Target, a phage protein from a Bacteroidota bacterium (possibly one domain of it): MKQITIEKLKPGDQIFAFDWSLQKWIKCKVNQIEKYVITLENIEGNLKGFVFYEMPETLTNPDYYKQAG
Starting binder, a nanobody: QVQLVESGGGLVQAGGSLKVSCAASGRGFSLYYMAWFRQAPGKEREFVSGIDYRGDTHYADSVKGRFTISRDNTKNTVSLQMDSLKPEDTAVYYCAASQFRSLPVFRESLFDYWGQGTQVTVSS

Computed backbone of the complex, before any changes:
Amino acid sequence: MKQITIEKLKPGDQIFAFDWSLQKWIKCKVNQIEKYVITLENIEGNLKGFVFYEMPETLTNPDYYKQAG
Amino acid sequence: QVQLVESGGGLVQAGGSLKVSCAASGRGFSLYYMAWFRQAPGKEREFVSGIDYRGDTHYADSVKGRFTISRDNTKNTVSLQMDSLKPEDTAVYYCAASQFRSLPVFRESLFDYWGQGTQVTVSS
């Protein structure tokens, strides 16, 4: 799985976000891309449908986010 | 969405200690950045302390070494232990949650959910 390249990211893309509490990679969908905010939604697991925010620079950190495919 | 309710505020003498707690209800507590802000009469609300989804902590300079934030993802609570209290710590203390899982800056506009506040009064 690859580190995320923000310039290639688009709404509808699926990525993995690391859930620190579960110690698991959780698949999520990119809902919206703004200059300073990426809106994400879990699409699997007990928190399916949960929406959270991330800054673009943090999305490129492979310890916490990576491409799904 | 999350609802936040603070407790544990009260009157304490300078040099004393007090613990405030915040109970969260709703989904996804473990994914929020949780923080305490405070507002003294006539002043802007200011950041006190925060803890991200990994458990990493942050403190305003004015409280470092005296206050300790902690979270319990099993009980959906965040707590602030306040030691060596000063009259300047007198304020309404607010629990806040951000849907950003971690934050490099602690502006109140980045926090989506807020409790009603609990009064802490430190007497000389």
């Amino acid at each position: 799985m690859k580190q995320i390249t923000i310039e290639k990211l688009k709404p509808g893309d699926q990525i993995f976000a690391f859930d620190w509490s579960l110690q698991k990679w959780i698949k999520c969908k990119v809902n919206q891309i703004e200059k300073y905010v990426i809106t994400l939604e879990n699409i699997e697991g007990n928190l399916k449908g949960f929406v959270f925010y991330e800054m673009p620079e943090t999305l490129t950190n492979p310890d916490y986010y990576k491409q799904a495919g | 969405q999350v609802q936040l309710v603070e407790s544990g505020g009260g009157l304490v003498q300078a040099g004393g200690s007090l613990k405030v707690s915040c109970a969260a209800s709703g989904r996804g507590f473990s994914l929020y950045y949780m923080a305490w802000f405070r507002q003294a009469p006539g002043k802007e609300r200011e950041f006190v302390s925060g803890i991200d989804y990994r458990g990493d902590t942050h403190y305003a300079d004015s409280v470092k070494g005296r206050f300790t934030i902690s979270r319990d993802n099993t009980k959906n609570t965040v707590s602030l232990q306040m030691d060596s209290l000063k009259p300047e710590d007198t304020a309404v203390y607010y629990c806040a949650a951000s849907q950003f899982r971690s934050l490099p800056v602690f502006r109140e506009s980045l926090f989506d959910y807020w409790g009603q506040g609990t009064q802490v009064t430190v007497s000389s």

The site on the target is rich in aromatic side chains. Phe18, Asp19, Asn42, Phe50, Phe52, Tyr53 and Glu54 lie on strands, Trp20, Val37, Leu47, Lys48, Met55, Tyr64 and Tyr65 on loops, and Thr58 on a helix. The nanobody meets it with all three of its binding loops: CDR1 through residues 27, 31 and 32, CDR2 through 53 and 54, and CDR3 through 99 to 104. Numbering simply counts along each chain as shown, so it won't match standard antibody schemes.

Both the structures and the outcomes below are computed predictions, judged at the binding interface; nothing here has been measured. Each step changes the best design so far, the incumbent. A substitution predicted to improve on it is carried forward, and any other is dropped.

## Step 1: arginine 27 to isoleucine

Arg27 sits in CDR1 of the binder. Its side chain hydrogen-bonds to the backbone of the target's Asn46 and Lys48, and it also lies against Leu47. The substitution puts a purely hydrophobic side chain in its place.

Owing to arginine 27 to isoleucine, the complex is predicted to weaken, so the starting design remains the incumbent. Ile27 makes only slight contact with Leu47, Lys48 and Phe50. The likely reason is that isoleucine's side chain cannot hydrogen-bond, so both links to the target's backbone go.

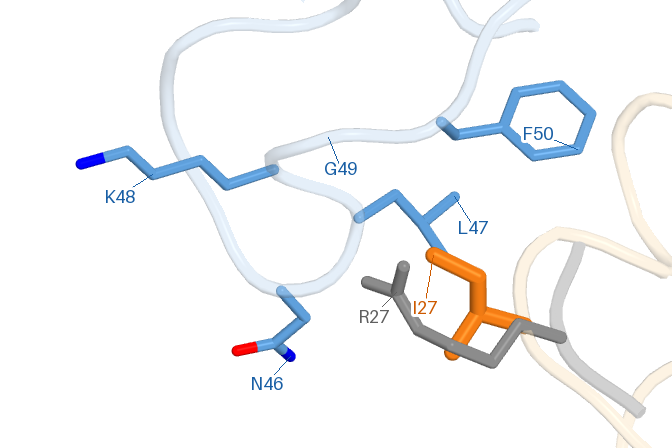
Arginine 27 to isoleucine, with the old side chain in gray, the new one in orange and the target's Asn46, Leu47, Lys48, Gly49 and Phe50 in blue. These views use one predicted model apiece and draw its polar contacts as dashes; the discussion ignores those that don't recur across predictions.

## Step 2: arginine 27 to glutamate

The same position is tried again, now with a side chain that is polar but carries the opposite charge. Arg27 still has its two hydrogen bonds to the backbone of Asn46 and Lys48 and its contact with Leu47.

What happens to binding with arginine 27 to glutamate is that it is predicted to go down, and the arginine stays. Glu27 keeps no more than a faint contact with Phe50. Isoleucine and glutamate have little in common except that both lose arginine's hydrogen bonds here, which probably accounts for the two losses.

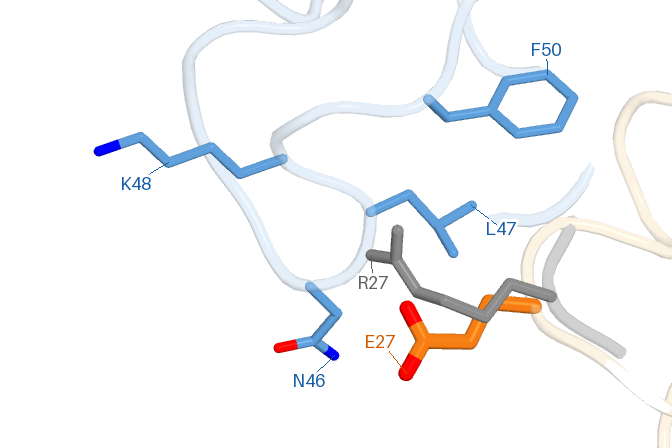
Arginine 27 to glutamate, beside the target's Asn46, Leu47, Lys48 and Phe50.

## Step 3: phenylalanine 100 to isoleucine

Phe100 is in CDR3, where its ring rests on four target residues: Val37, Tyr53, Glu54 and Met55. Isoleucine is also hydrophobic, but smaller and without a ring.

In comparison to the incumbent, the binder carrying phenylalanine 100 to isoleucine shows a predicted loss of affinity for the target. It is not carried forward. Ile100 touches only Tyr53. A smaller side chain that covers less of this patch may be the reason.

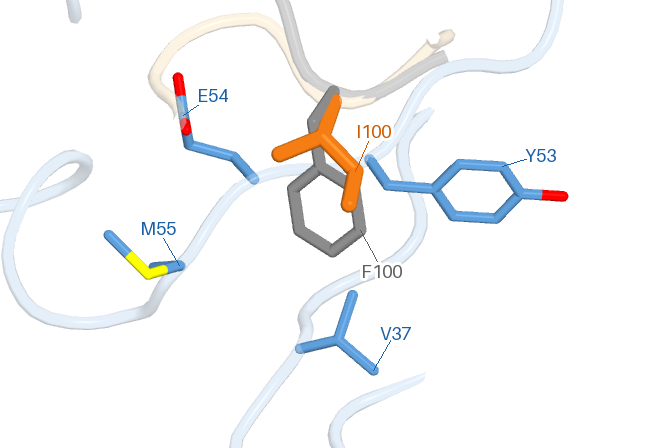
Phenylalanine 100 to isoleucine, beside the target's Val37, Tyr53, Glu54 and Met55.

## Step 4: glutamine 99 to leucine with phenylalanine 100 to histidine

Two neighbors in CDR3 change together. Gln99 hydrogen-bonds through its side chain to the backbone of the target's Val51, shares a backbone-to-backbone hydrogen bond with the target's Tyr53, and also lies against that tyrosine. Phe100 has the four contacts described in step 3.

Owing to this pair of substitutions, the complex is predicted to strengthen, and the pair becomes part of the incumbent. Leu99 gives up the bond to Val51, keeps the backbone link to Tyr53, and now touches Phe50 as well. His100 touches only Tyr53. Nearby, the binder's Ser102 gains a hydrogen bond to Thr58 and contact with Met55, while Arg101 loses its hydrogen bond to the backbone of Phe18. A greasy leucine suits the aromatic Phe50, which may help, but the two changes came together and neither can be credited alone.

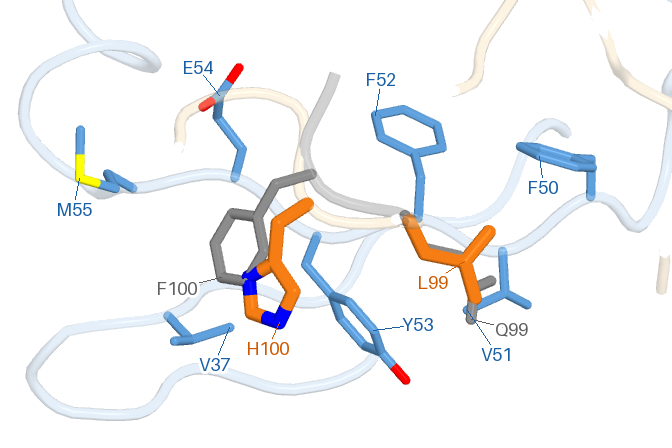
Glutamine 99 to leucine and phenylalanine 100 to histidine, beside the target's Val37, Phe50, Val51, Phe52, Tyr53, Glu54 and Met55.

## Step 5: serine 102 to isoleucine

Ser102, also in CDR3, now hydrogen-bonds to the target's Glu54 and Thr58 and touches Met55. Isoleucine is larger and has no polar group on its side chain.

What happens to binding with serine 102 to isoleucine is that it is predicted to go down, so the serine is kept. Ile102 lies against Tyr64 instead. Arg101 picks up hydrogen bonds to the backbone of Phe18 and to Tyr65 but loses a backbone-to-backbone one with Tyr53. The loss of serine's own hydrogen bonds to Glu54 and Thr58 is a plausible cause in this version of the binder.

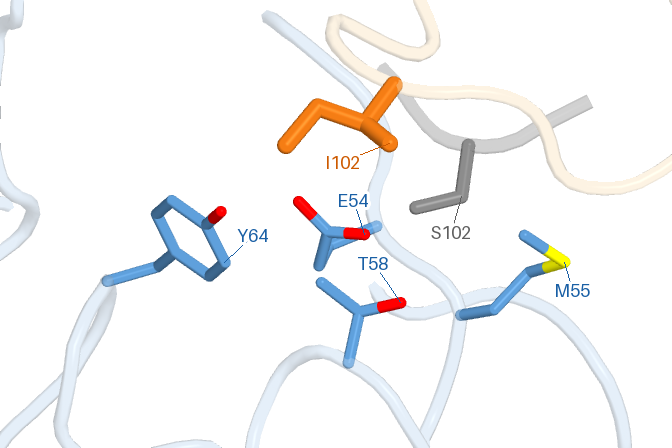
Serine 102 to isoleucine, beside the target's Glu54, Met55, Thr58 and Tyr64.

## Step 6: leucine 31 to tyrosine

Leu31 is in CDR1, where it makes hydrophobic contact with the target's Leu47 and Phe50. Tyrosine adds an aromatic ring and a hydroxyl group.

In comparison to the incumbent, the binder carrying leucine 31 to tyrosine shows a predicted gain in affinity for the target, and Tyr31 is carried forward. It keeps Leu47 and Phe50, reaches Phe52 too, and both touches and hydrogen-bonds to Asp19 and Asn42. Arg101 also regains its hydrogen bond to the backbone of Phe18. Tyrosine probably suits this spot because it can meet greasy and polar neighbors at once.

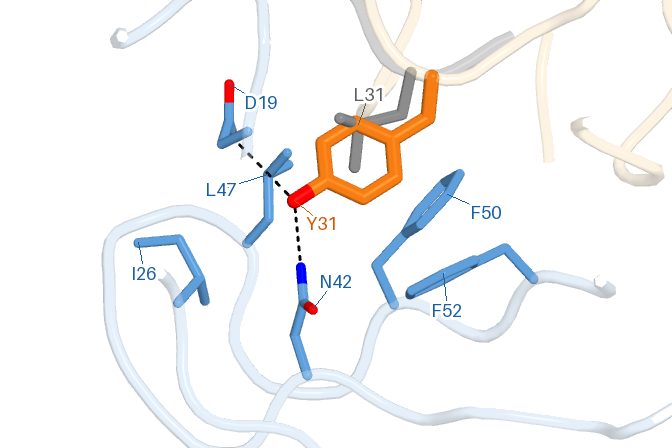
Leucine 31 to tyrosine, beside the target's Asp19, Ile26, Asn42, Leu47, Phe50 and Phe52.

## Step 7: tyrosine 31 to asparagine

The new Tyr31 is tested against a smaller polar residue. At stake are its hydrogen bonds to Asp19 and Asn42 and its contacts with those two, Leu47, Phe50 and Phe52.

Owing to tyrosine 31 to asparagine, the complex is predicted to weaken, and the tyrosine stays. Asn31 touches only Phe50. Elsewhere, Leu99 loses Phe50 and Ser102 loses its hydrogen bond to Glu54, while Arg101 trades a backbone link with Tyr53 for a hydrogen bond to Tyr65. Asparagine is polar but small, so polarity without tyrosine's size seems not to be enough here.

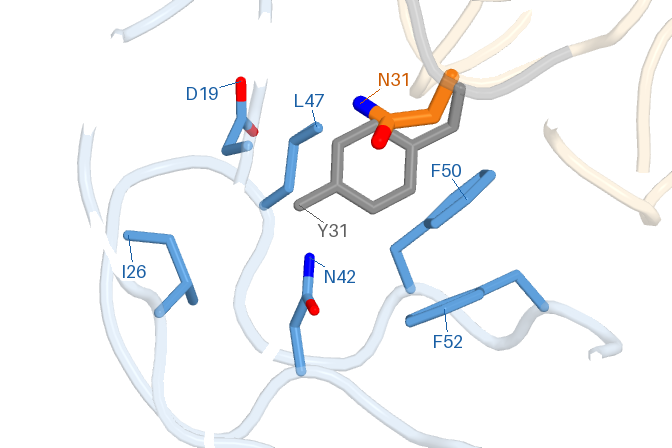
Tyrosine 31 to asparagine, beside the target's Asp19, Ile26, Asn42, Leu47, Phe50 and Phe52.

## Step 8: arginine 54 to threonine

Arg54 of CDR2 lies against the target's Trp20 and Tyr64 and hydrogen-bonds to Tyr64. Threonine is shorter and uncharged.

What happens to binding with arginine 54 to threonine is that it is predicted to stay put, so the incumbent keeps its arginine. Thr54 still touches Trp20 but no longer reaches Tyr64. The hydrogen bond to Tyr64 therefore appears to add little, at least in this prediction.

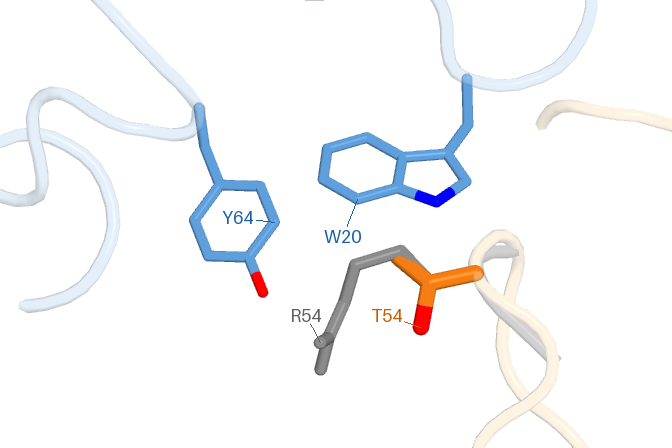
Arginine 54 to threonine, beside the target's Trp20 and Tyr64.

## Step 9: arginine 101 to threonine with serine 102 to alanine

Both changes fall in the middle of CDR3. Arg101 hydrogen-bonds through its side chain to the backbone of Phe18, lies against Phe52, and shares a backbone-to-backbone hydrogen bond with the target's Tyr53. Ser102 hydrogen-bonds to Glu54 and Thr58 and touches Met55.

In comparison to the incumbent, the binder carrying both substitutions shows a large predicted loss of affinity for the target, and neither is kept. The model does not settle on an arrangement trustworthy enough to read contacts from. Both new side chains are smaller and give up hydrogen-bonding partners, which may matter, but this pair cannot show which change does the harm.

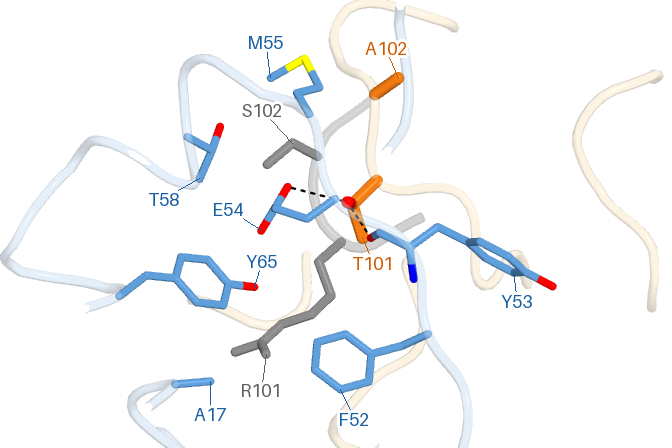
Arginine 101 to threonine and serine 102 to alanine, beside the target's Ala17, Phe52, Tyr53, Glu54, Met55, Thr58 and Tyr65.

## Step 10: histidine 100 to leucine

His100, which arrived in step 4, now touches the target's Val37 and Tyr53. Leucine replaces its polar ring with a greasy, flexible chain.

Owing to histidine 100 to leucine, the complex is predicted to stay about as strong as before, and the histidine remains. Leu100 touches Tyr53 and Glu54, and in CDR1 Arg27 gains contact with Phe50. Both side chains are mid-sized and both lie against Tyr53, which may be why they are interchangeable here.

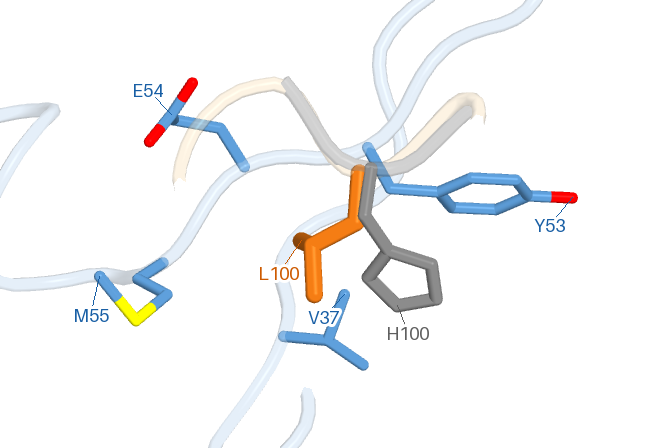
Histidine 100 to leucine, beside the target's Val37, Tyr53, Glu54 and Met55.

## Step 11: tyrosine 53 to phenylalanine

This is the binder's own Tyr53, in CDR2, not the target residue of the same number. It lies against the target's Trp20. Phenylalanine keeps the ring and drops the hydroxyl.

What happens to binding with tyrosine 53 to phenylalanine is that it is predicted to hold about level, so the change is not carried forward. Phe53 shifts to Thr58 and Tyr64. Arg101 gains a hydrogen bond to Tyr65, while Leu99 loses Phe50 and Ser102 loses Met55. The hydroxyl made no hydrogen bond to the target in the incumbent, which fits with its removal costing little.

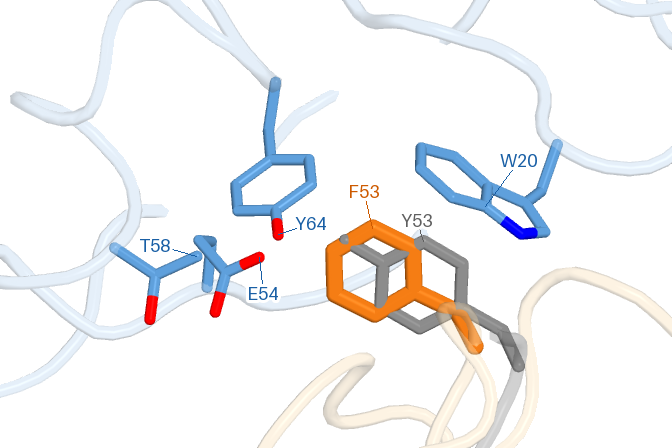
Tyrosine 53 to phenylalanine in the binder, beside the target's Trp20, Glu54, Thr58 and Tyr64.

## Step 12: tyrosine 53 to threonine

The same binder residue, still resting on the target's Trp20, is now swapped for a much smaller one with no ring.

In comparison to the incumbent, the binder carrying tyrosine 53 to threonine shows a predicted gain in affinity for the target, and Thr53 is carried forward. Thr53 itself only grazes Trp20. Around it, Arg101 gains a hydrogen bond to Tyr65, and Ser102 exchanges Met55 for Thr58. Phenylalanine brought the same Arg101 bond without a gain, so that bond alone does not explain the result. Smaller size may help, though the contacts do not show how.

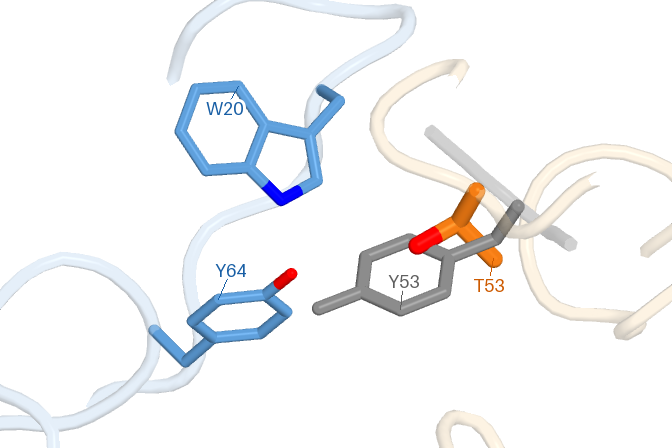
Tyrosine 53 to threonine in the binder, beside the target's Trp20 and Tyr64.

## Step 13: leucine 103 to tryptophan

Leu103 is at the far end of CDR3's contact region and has only a light touch on the target's Met55. Tryptophan is the largest side chain available.

Owing to leucine 103 to tryptophan, the complex is predicted to weaken greatly, and the leucine stays. Yet Trp103 touches more of the target than leucine did: Val37, Tyr53, Glu54 and Met55. Arg101 loses its hydrogen bond to Tyr65. The added contacts clearly do not explain the drop; a side chain too bulky for its surroundings is one possibility.

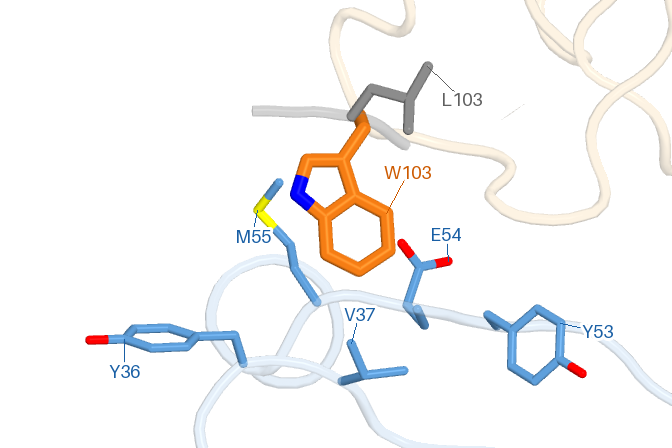
Leucine 103 to tryptophan, beside the target's Tyr36, Val37, Tyr53, Glu54 and Met55.

## Step 14: serine 102 to isoleucine, again

The substitution from step 5 returns, in a binder that now has Tyr31 and Thr53. Ser102 hydrogen-bonds to Glu54 through both its backbone and its side chain, and its side chain also bonds to and touches Thr58.

What happens to binding with serine 102 to isoleucine is that it is predicted, this time, to go up, and Ile102 joins the incumbent. It lies against both Trp20 and Tyr64, where in step 5 it reached only Tyr64. Arg101 also gains contact with Trp20, though it again loses its backbone link with the target's Tyr53. A greasy side chain suits two aromatic neighbors, which may now outweigh the lost hydrogen bonds. The smaller Thr53 may make room for it, but Tyr31 is new as well, so the cause of the reversal stays open.

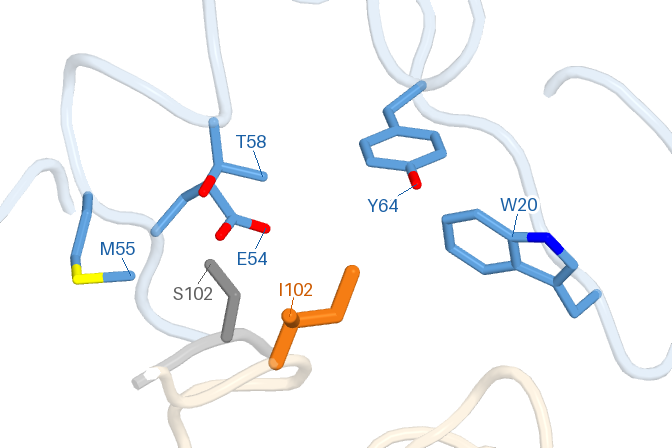
Serine 102 to isoleucine in the updated binder, beside the target's Trp20, Glu54, Met55, Thr58 and Tyr64.

## Step 15: histidine 100 to arginine with isoleucine 102 to valine

Two CDR3 positions change at once. His100 touches Val37, Tyr53 and Met55, and Ile102 lies against Trp20 and Tyr64. Arginine brings length and positive charge; valine is isoleucine made slightly shorter.

In comparison to the incumbent, the binder carrying both substitutions shows a large predicted loss of affinity for the target, and both are dropped. Arg100 keeps only Tyr53. Val102 holds Tyr64 and gains Thr58 but loses Trp20, which Thr53 no longer touches either. Weaker cover of Trp20 may contribute, but the pair does not reveal which change costs more.

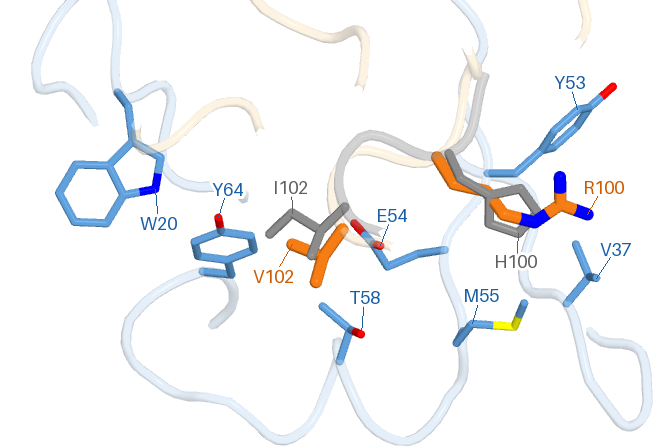
Histidine 100 to arginine and isoleucine 102 to valine, beside the target's Trp20, Val37, Tyr53, Glu54, Met55, Thr58 and Tyr64.

## Step 16: leucine 99 to tyrosine

Leu99 lies against the target's Tyr53 and shares a backbone-to-backbone hydrogen bond with it. Tyrosine is larger and aromatic.

Owing to leucine 99 to tyrosine, the complex is predicted to stay essentially as it was, and the leucine remains. Tyr99 keeps both links to Tyr53 and adds contact with Phe52. Either side chain can lie against an aromatic neighbor, and the backbone bond survives the swap, which may be why little changes.

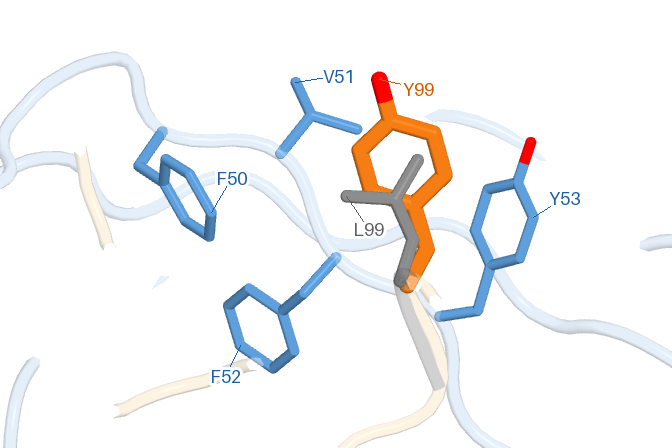
Leucine 99 to tyrosine, beside the target's Phe50, Val51, Phe52 and Tyr53.

## Step 17: threonine 53 to proline

Thr53 in CDR2 now rests on the target's Trp20. Proline is similar in size but more rigid and less polar.

What happens to binding with threonine 53 to proline is that it is predicted to stay put, so the threonine is kept. Pro53 still touches Trp20. Ile102 gains a hydrogen bond from its backbone to Glu54 and contact with Thr58, but loses Tyr64. Two compact residues making the same contact would be expected to behave alike.

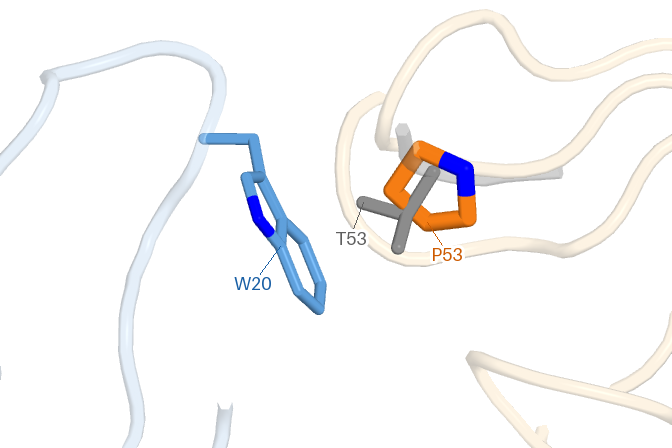
Threonine 53 to proline, beside the target's Trp20.

## Step 18: arginine 54 to asparagine with arginine 101 to threonine

One arginine is removed from CDR2 and one from CDR3. Arg54 lies against Trp20 and Tyr64 and hydrogen-bonds to Tyr64. Arg101 hydrogen-bonds to the backbone of Phe18 and to Tyr65, and lies against Trp20 and Phe52.

In comparison to the incumbent, the binder carrying both substitutions shows a large predicted loss of affinity for the target, and neither is carried forward. Again the model offers no arrangement reliable enough for reading contacts. Losing two long, charged side chains that bond to the target may be the cause. Threonine at 54 was harmless in step 8, which shifts suspicion toward position 101, but asparagine at 54 was never tried alone.

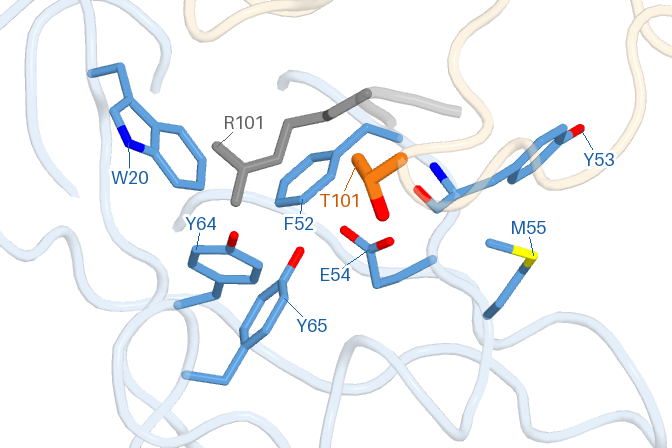
Arginine 101 to threonine, with the variant laid onto the earlier design's pose, beside the target's Trp20, Phe52, Tyr53, Glu54, Met55, Tyr64 and Tyr65.

## The final design

The overall best is the incumbent left standing after step 14. It differs from the start by Tyr31, Thr53, Leu99, His100 and Ile102, and its predicted gain over the start is large.

Final binder: QVQLVESGGGLVQAGGSLKVSCAASGRGFSYYYMAWFRQAPGKEREFVSGIDTRGDTHYADSVKGRFTISRDNTKNTVSLQMDSLKPEDTAVYYCAASLHRILPVFRESLFDYWGQGTQVTVSS

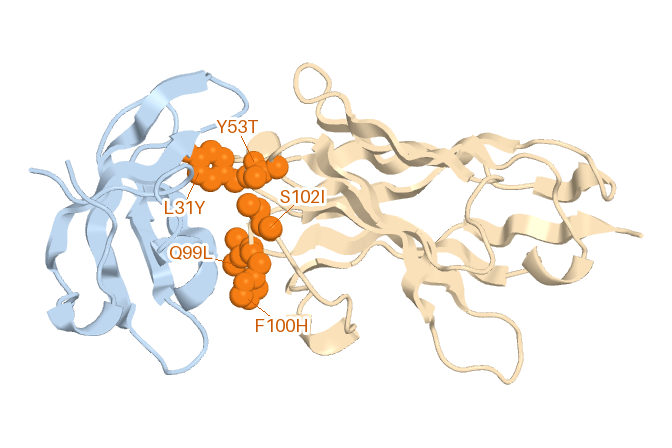
The whole final complex, with the target in pale blue, the binder in pale orange and the side chains that differ from the start as orange spheres.

## What this target wants from a binder

The predictions favor a binder that combines hydrogen bonds at the edges of the site with well-fitted greasy contacts among its aromatic residues.

In CDR1, position 27 wants arginine, whose side chain bonds to the backbone of Asn46 and Lys48; a greasy and an acidic replacement both lose ground. Position 31 wants tyrosine, large enough to reach Leu47, Phe50 and Phe52 and polar enough to bond to Asp19 and Asn42. Leucine and asparagine each fall short.

In CDR2, position 53 favors something compact beside Trp20: threonine beats tyrosine, and proline matches threonine. Position 54 is more forgiving, since threonine does about as well as arginine.

In CDR3, position 101 is best left as arginine, which bonds to the backbone of Phe18 and to Tyr65. Both designs that lost it fared far worse, though each carried a second change. Position 102 depends on its surroundings: isoleucine against Trp20 and Tyr64 helps only in the later binder, and serine serves better in the earlier one. Positions 99 and 100 work well as leucine and histidine, with tyrosine tolerated at 99 and leucine at 100.

What to avoid is tryptophan at 103, however many contacts it appears to make. Arginine at 100 and valine at 102 also look risky, though they were only tried together. More broadly, extra contacts did not guarantee a better prediction, and the same substitution can change its value once its neighbors change.